# Nanobody recognition of the bacterial toxin RelE

The surface of the addiction module toxin RelE covered by this nanobody comprised an N-terminal strand, the two helical stretches that follow it, and a strand from later in the chain. It presented exposed backbone, aliphatic side chains and a scattering of polar and charged groups.

Target sequence: MNIIGLVVINLFIEQHPDVRSSLNVWIKATSKARWKNIIEIRQIYSHADAVGTCTVFNIKGNHYRLITKINYRTQTVSIEKVLTHAEYDKAKWKKGCDR

Starting nanobody: EVQLVESGGGLVKPGGSLRLSCAASGFALRDSEMAWFRQAPGKEREFVSAINENGEIRYVDSVKGRFTISRDNAKNSLYLQMNSLRAEDTAVYYCAAFFLTPNGDVDTKYWGQGTLVTVSS

Predicted starting complex, target first:
């Protein structure tokens, strides 16, 4: 799938260097994938969650959350945010998942 | 050698317009995700806009409807048209190119030097 928003990931890695390897694994898997729906995603990322228009991935166990929007027809994954566990629990990110 | 050179910054009154340019050399601009970032004094660098290899575009919410990213593959150049400028748009604006390595790792190799935009009465 095509990934847009690599700059968002890069900035998050600069602030949280410990996430780098886990995010690169996710990028590599996603770049090669041709996922048609969340069921196919969950075969690799079993905890992936659909929340409104967003798809959420656990990164480095439960330490980080990757908020994405996926267009299955265009095979495009857009990186919306990368969050710490604490930021995720505050749920402010959900506002961008209504559309 | 890969280089990114921004230009077009300056002093402008609120409500005015500027067009930023980023000339790329040493790589084909169409083969990478290109982005604009900005950094206001005393703040962290902030994402502004990106355009990917497929031409898909993203903006930060605060600039939607006012800023337009574009590229010209023949000139190997990236642009940011900034309209309806506000004081809070005052920052140094940076052009960036982002690549995946052959292994699929994110690699941010190249930043420009930046161009200053000042929006002031």
């Amino acid at each position: 799938m095509n990934i847009i928003g690599l700059v968002v990931i890069n900035l998050f890695i600069e602030q949280h260097p410990d996430v780098r390897s886990s995010l690169n694994v996710w990028i590599k898997a996603t770049s090669k994938a041709r996922w048609k729906n969340i069921i196919e995603i969950r075969q690799i990322y079993s905890h992936a969650d659909a929340v409104g228009t967003c798809t959420v991935f656990n990164i480095k166990g439960n330490h980080y959350r990757l908020i994405t929007k996926i267009n299955y027809r265009t095979q495009t994954v857009s990186i919306e945010k990368v969050l710490t566990h604490a930021e995720y629990d505050k749920a402010k990110w959900k506002k961008g998942c209504d559309r | 050698e890969v280089q990114l050179v921004e230009s077009g910054g300056g002093l402008v009154k609120p409500g005015g317009s500027l067009r930023l340019s980023c000339a790329a050399s040493g790589f084909a601009l169409r083969d990478s995700e290109m982005a604009w970032f900005r950094q206001a004094p005393g703040k962290e660098r902030e994402f502004v806009s990106a355009i990917n290899e497929n031409g898909e575009i993203r903006y930060v919410d605060s600039v939607k409807g006012r800023f337009t990213i574009s590229r010209d593959n023949a000139k190997n150049s990236l642009y940011l048209q900034m309209n309806s400028l506000r004081a809070e748009d005052t920052a140094v604006y940076y052009c960036a190119a982002f690549f995946l390595t052959p292994n699929g790792d994110v690699d941010t190799k190249y930043w420009g030097q930046g161009t200053l935009v000042t929006v002031s009465s």

All structures and outcomes described here were computed, and none was tested experimentally. Numbering runs sequentially along each chain rather than by an antibody scheme.

In the starting model, the binder's Glu33 in CDR1 hydrogen-bonded to the backbone of RelE Gly5 and Leu6. CDR2 faced the target's strands, framework residues Phe37 and Phe47 rested against RelE Val7, and CDR3 lay across the helices. Each variant was compared with the working design, the best-ranked sequence up to that point.

## Glu33→Ser

Glu33→Ser reduced predicted binding. The glutamate had lain against RelE Gly5 while bonding to the backbone there and at Leu6. The variant could not be placed reliably, but serine was probably too short to make the same bonds.

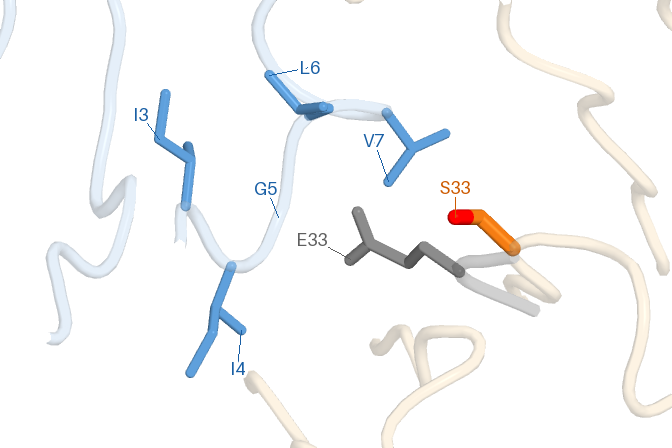
Glu33→Ser near RelE Gly5 and Leu6, with the old side chain gray, the new one orange and target residues blue. The close-ups each come from a single predicted structure, whose polar contacts are dashed; a bond that most other predictions lack is treated as absent in the text.

## Asn54→Ser and Asp107→Trp

The variant combining Asn54→Ser and Asp107→Trp ranked better and became the working design. In CDR2, position 54 lost only a marginal contact with RelE Asn2. In CDR3, where aspartate had made no lasting contact, tryptophan lay against the target's Ile9, Asn10, Ile13 and Ile27 and hydrogen-bonded to Asn24. The binder's Lys109 also engaged RelE Asn10 and Glu14. Covering the isoleucines was a plausible source of the gain, although neither mutation was tested alone.

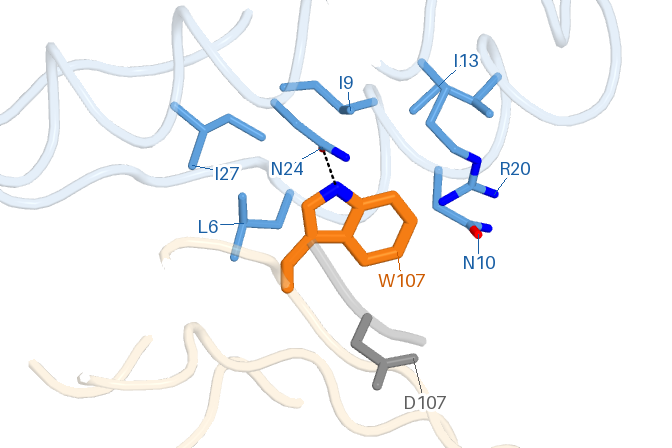
Asp107→Trp beside RelE Ile9, Asn10, Ile13, Asn24 and Ile27.

## Arg58→Tyr

With Arg58→Tyr, the modelled interaction got weaker. This CDR2 arginine had hydrogen-bonded to the backbone of RelE Ile79, next to the acidic Glu80. Tyrosine's placement was uncertain; a rigid, neutral ring may have suited that site less well than a flexible, positively charged donor.

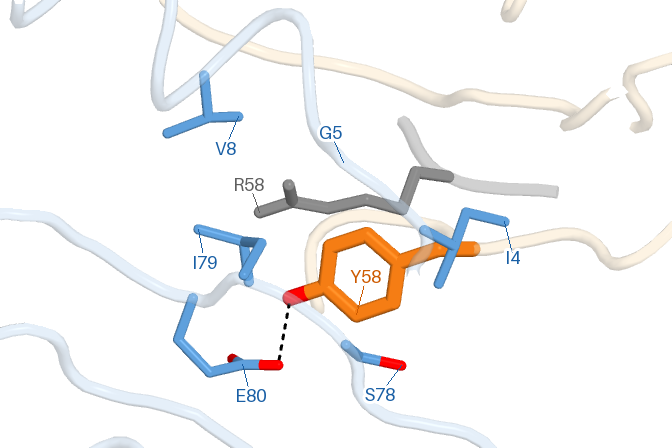
Arg58→Tyr near RelE Ser78, Ile79 and Glu80.

## Arg30→Ser and Trp107→Gly

Predicted affinity fell when Arg30→Ser was paired with Trp107→Gly, and no dependable complex emerged. Arg30 in CDR1 had made no persistent contact, whereas Trp107 had bridged the target's helices. Losing the large ring was the likelier cause, though the two effects were not separated.

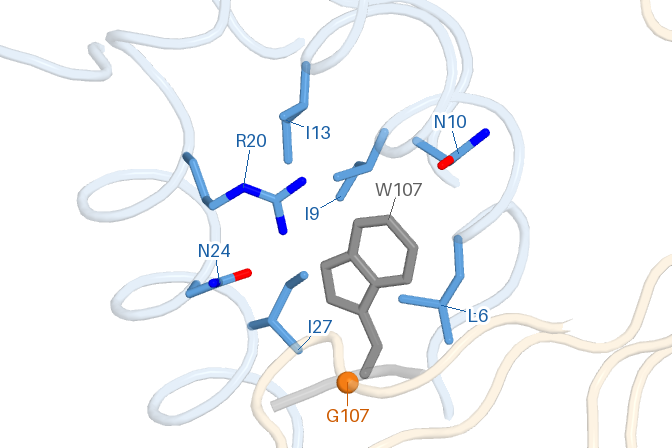
Trp107→Gly, overlaid on the earlier design's pose, near RelE Ile9, Ile13 and Ile27.

## Asn52→Gly and Leu100→Tyr

Together, Asn52→Gly and Leu100→Tyr ranked far worse. Asn52 in CDR2 had rested on RelE Ile4, and Leu100 in CDR3 on RelE Leu6. Glycine may have removed a contact and loosened its loop, or tyrosine may have crowded Leu6. With two mutations and no reliable structure, the cause stayed open.

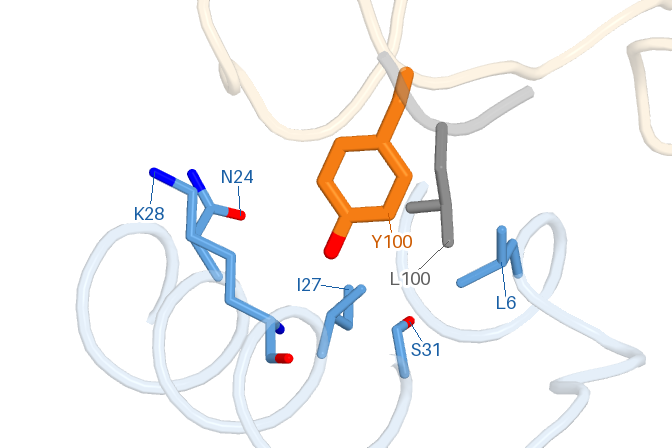
Leu100→Tyr near RelE Leu6, Ile27 and Lys28.

## Glu33→Asp

The predicted effect of Glu33→Asp was strongly negative, and the binder's position became uncertain. Aspartate retained the charge but was one methylene shorter. This suggested that the carboxylate needed glutamate's full reach to accept hydrogen bonds from the backbone of RelE Gly5 and Leu6.

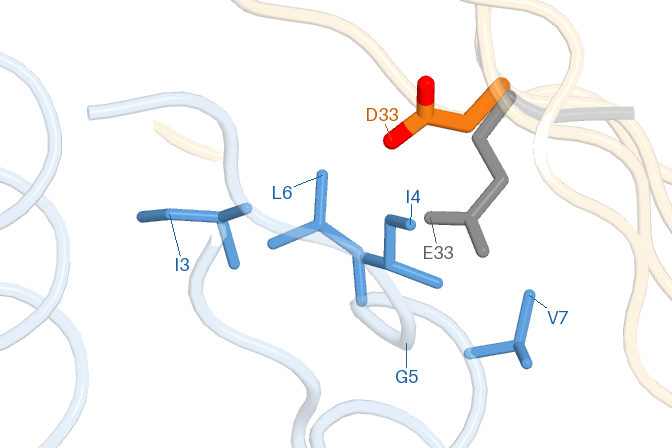
Glu33→Asp, overlaid on the earlier design's pose, beside RelE Gly5, Leu6 and Val7.

## Lys109→Gln

Lys109→Gln ranked worse. The CDR3 lysine had lain along RelE Asn10, hydrogen-bonded to it and formed a salt bridge with Glu14. Glutamine made only a hydrogen bond to Glu14, and the binder's Trp107 lost its contact with RelE Ile13. The shorter amide apparently gave up both packing and charge pairing for little return.

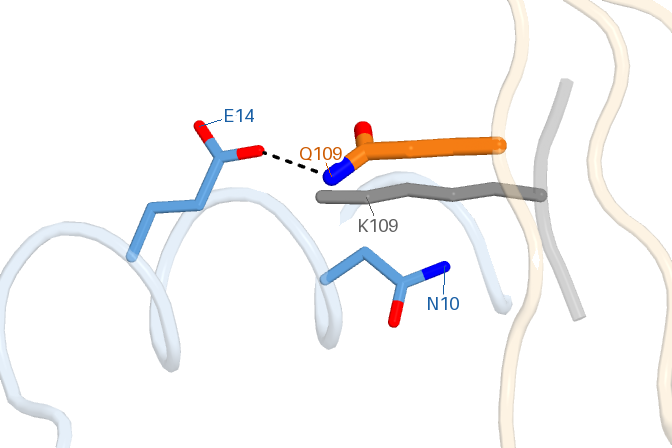
Lys109→Gln beside RelE Asn10 and Glu14.

## Glu33→Ser in the Ser54, Trp107 background

Made in the working design that carried Ser54 and Trp107, Glu33→Ser greatly reduced predicted binding. Again the model found no trustworthy arrangement. The tryptophan's added contacts seemed unable to substitute for the glutamate's bonds to the backbone of RelE Gly5 and Leu6.

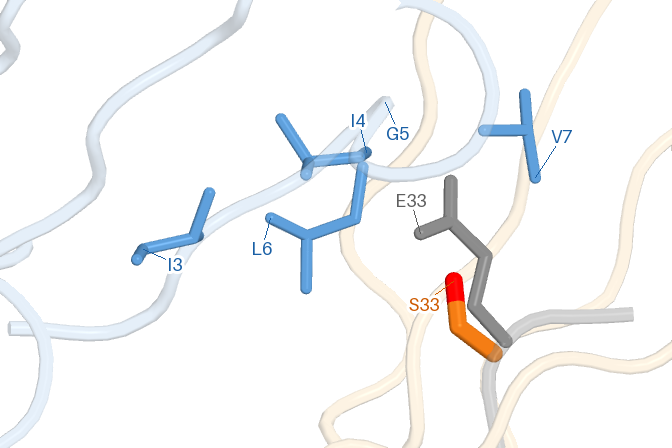
Glu33→Ser alongside RelE residues Ile3 through Val7.

## Arg58→Thr and Trp107→Ser

Arg58→Thr with Trp107→Ser weakened the modelled interaction and left its geometry unresolved. Threonine was probably too short to reach the backbone of RelE Ile79, and serine too small and polar to cover the target's Ile9, Ile13 and Ile27. Either loss could have accounted for the result.

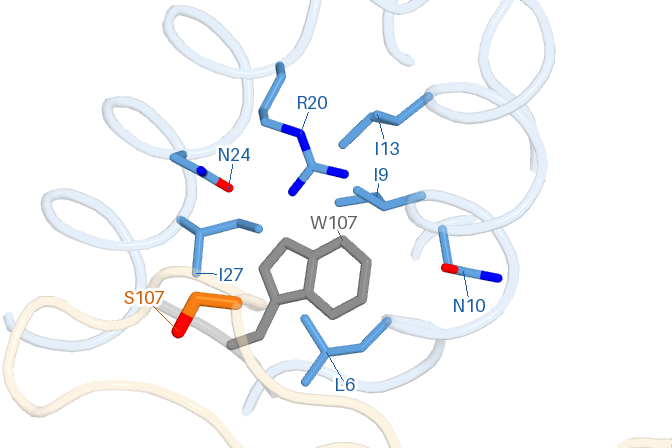
Trp107→Ser, overlaid on the earlier design's pose, near RelE Ile9, Ile13 and Ile27.

## Arg30→Ser, Glu56→Arg, Arg58→Tyr and Phe99→Pro

Predicted affinity fell sharply with Arg30→Ser, Glu56→Arg, Arg58→Tyr and Phe99→Pro, and the binder could not be positioned with confidence. Of the original residues, only Arg58 had made a firm contact, to the backbone of RelE Ile79. Glu56 had grazed the target's Ile4 and Thr76, and Phe99 its Leu6. Because Arg58→Tyr alone had cost less, the other mutations probably added to the damage, perhaps through charge reversal in CDR2 or a proline distorting CDR3.

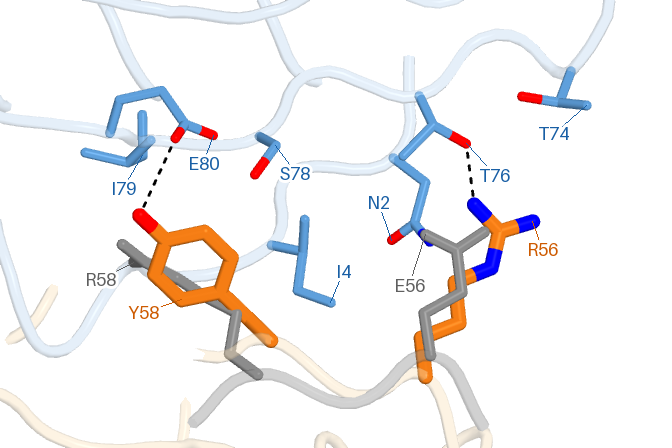
Arg58→Tyr and Glu56→Arg near RelE Ile4, Thr76, Ile79 and Glu80.

## Glu33→Gln

Glu33→Gln ranked far worse and yielded no reliable complex. Glutamine had the length to reach RelE Gly5 and Leu6 but lacked the charge. Backbone NH groups at the start of a helix have no partners within it and favor an anion, which may explain why a neutral amide was a poor substitute.

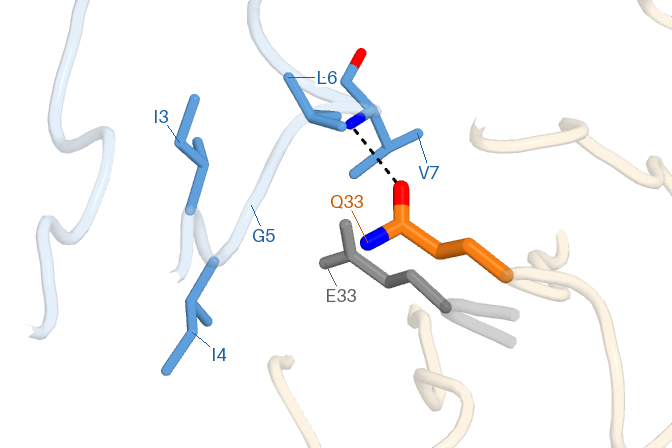
Glu33→Gln beside RelE Gly5, Leu6 and Val7.

## Lys109→Met

Lys109→Met improved predicted binding and was carried forward. Methionine gave up the hydrogen bond to RelE Asn10 and the salt bridge with Glu14, settling against Val7 and Asn10. Elsewhere, the binder's Glu33 gained packing with RelE Leu6, Phe47 met Val8, and Asn52 bonded to the backbone of Ile3, while Leu100 left Leu6 and Trp107 left Asn10. Taken with the glutamine variant, this suggested that the salt bridge was dispensable when nonpolar packing replaced it.

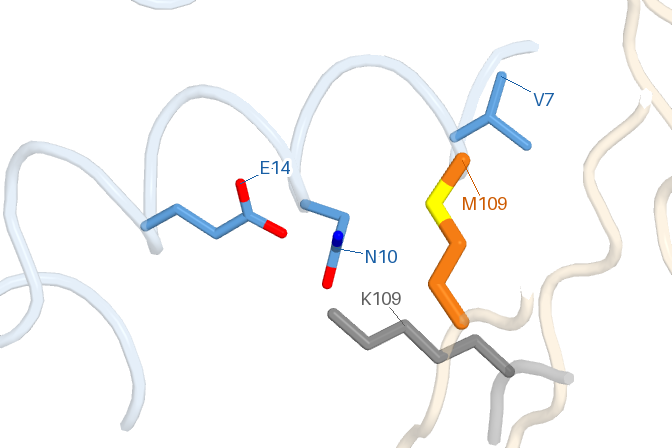
Lys109→Met beside RelE Val7, Asn10 and Glu14.

## Asp105→Glu

Predicted binding was essentially unchanged by Asp105→Glu, so the working design kept its aspartate. Both acids formed a salt bridge from CDR3 to RelE Lys28, although a backbone hydrogen bond with RelE Asn24 disappeared in the variant. The flexible lysine presumably accommodated either length.

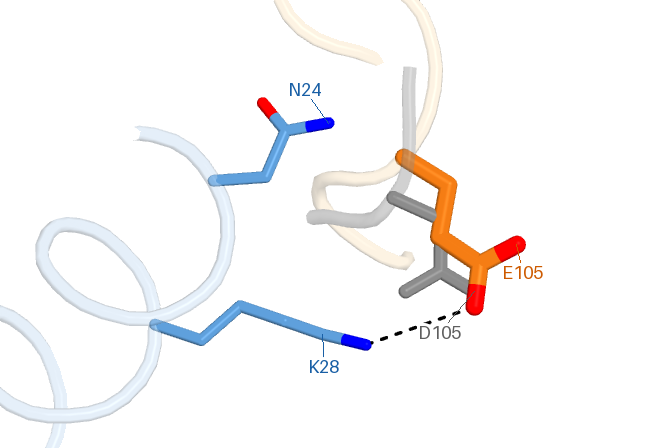
Asp105→Glu near RelE Asn24 and Lys28.

## Phe98→Leu

With Phe98→Leu, predicted affinity rose substantially, and the mutation joined the working design. Leucine kept this CDR3 position's contacts with RelE Leu6 and Val7 and added Asn10. The binder's Trp107 lost RelE Ile13 but met Leu6 and Asn10, and Met109 reached RelE Leu11. Glu56 no longer rested on the target's Thr76, and Asp105 lost its bond with Asn24. The smaller side chain may have let CDR3 fit more closely around the first helix.

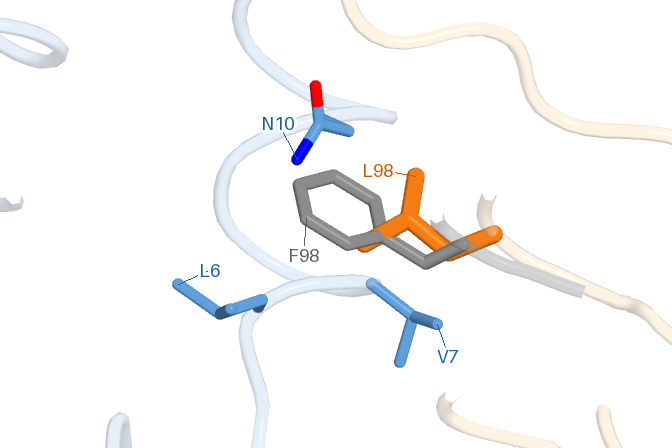
Phe98→Leu against RelE Leu6, Val7 and Asn10.

## Asn52→Leu

The modelled interaction became much weaker with Asn52→Leu. Asparagine had both touched RelE Ile4 and hydrogen-bonded to the backbone of Ile3. No dependable structure was obtained, but leucine, similar in size and unable to form that bond, may have left a backbone group without a partner.

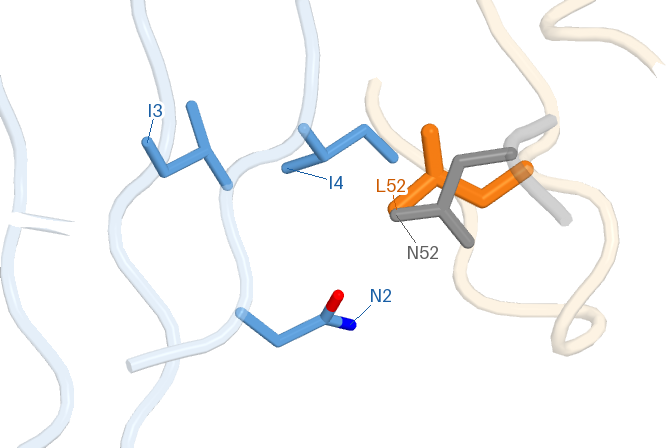
Asn52→Leu beside RelE Asn2, Ile3 and Ile4.

## Glu33→Ile

Glu33→Ile had a large negative predicted effect, with no well-defined placement on the target. In the working design, glutamate now hydrogen-bonded to the backbone of RelE Gly5, Leu6 and Val7 and fitted against those residues. A branched hydrocarbon could supply none of these bonds, which probably explained the loss.

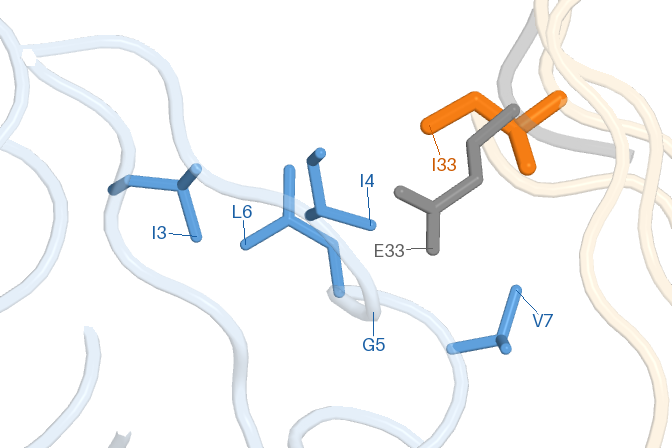
Glu33→Ile near RelE Gly5, Leu6 and Val7.

## Ser54→Asn, Asp105→Glu, Val106→Ile and Trp107→Asp

The variant with Ser54→Asn, Asp105→Glu, Val106→Ile and Trp107→Asp ranked better and became the working design. Positions 54, 105 and 106 had only brushed the target. Now Asn54 hydrogen-bonded to RelE Asn2, and Glu105 lay against Asn24 and Lys28, forming a salt bridge with the lysine. Ile106 covered the target's Ile9, Asn10 and Ile27, and its backbone bonded to Arg20 and Asn24.

Asp107 gave up tryptophan's contacts with RelE Leu6 and Asn10 and merely skimmed Arg20. The binder's Leu100 regained RelE Leu6, while Met109 lost Leu11. Ile106 appeared to take over much of the patch that tryptophan had first occupied, although no single mutation could be credited.

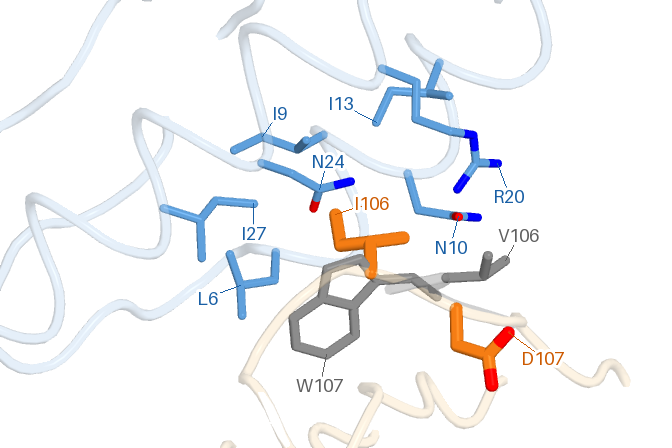
Val106→Ile and Trp107→Asp, with the old binder overlaid on the new pose, near RelE Ile9, Asn10, Arg20, Asn24 and Ile27.

## The best-ranked design

That variant was the best of the series and ranked far better than the start, with a confidently predicted interface. Positions 54 and 107 had returned to their starting residues, leaving Phe98→Leu, Asp105→Glu, Val106→Ile and Lys109→Met as the net mutations.

Final nanobody: EVQLVESGGGLVKPGGSLRLSCAASGFALRDSEMAWFRQAPGKEREFVSAINENGEIRYVDSVKGRFTISRDNAKNSLYLQMNSLRAEDTAVYYCAALFLTPNGEIDTMYWGQGTLVTVSS

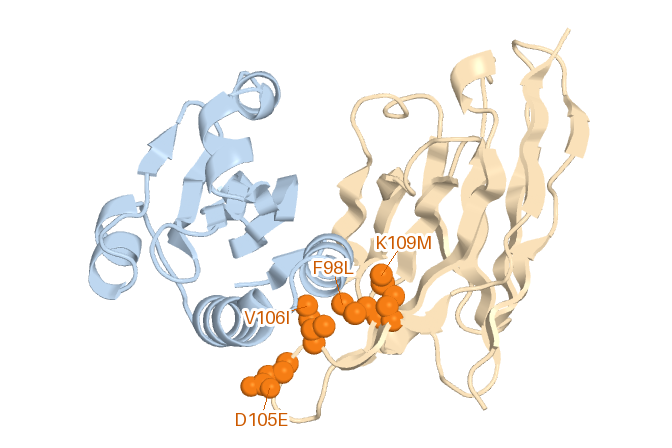
The whole final complex, with RelE pale blue, the nanobody pale orange and side chains that differ from the start as orange spheres.

## What the predictions favored

The clearest preference was for glutamate at binder position 33, facing the backbone of RelE Gly5 through Val7. Both length and charge appeared necessary, since serine, aspartate, glutamine and isoleucine all ranked lower. Along the target's strands, the predictions favored the hydrogen-bonding Asn52 and Arg58 over leucine and tyrosine, respectively.

Around RelE Val7 and Asn10, they favored flexible nonpolar side chains: leucine over phenylalanine at binder position 98, and methionine over lysine or glutamine at 109. The framework's Phe37 and Phe47 also covered Val7 but were never varied. The patch at RelE Ile9 and Ile27 seemed to suit a hydrophobic partner, Ile106 in the best design, while either acid at binder position 105 could pair with RelE Lys28.

The changes to avoid, on these predictions, were those that removed hydrogen bonds to the target's backbone and, less certainly, those that took hydrophobic cover from its helices without replacing it.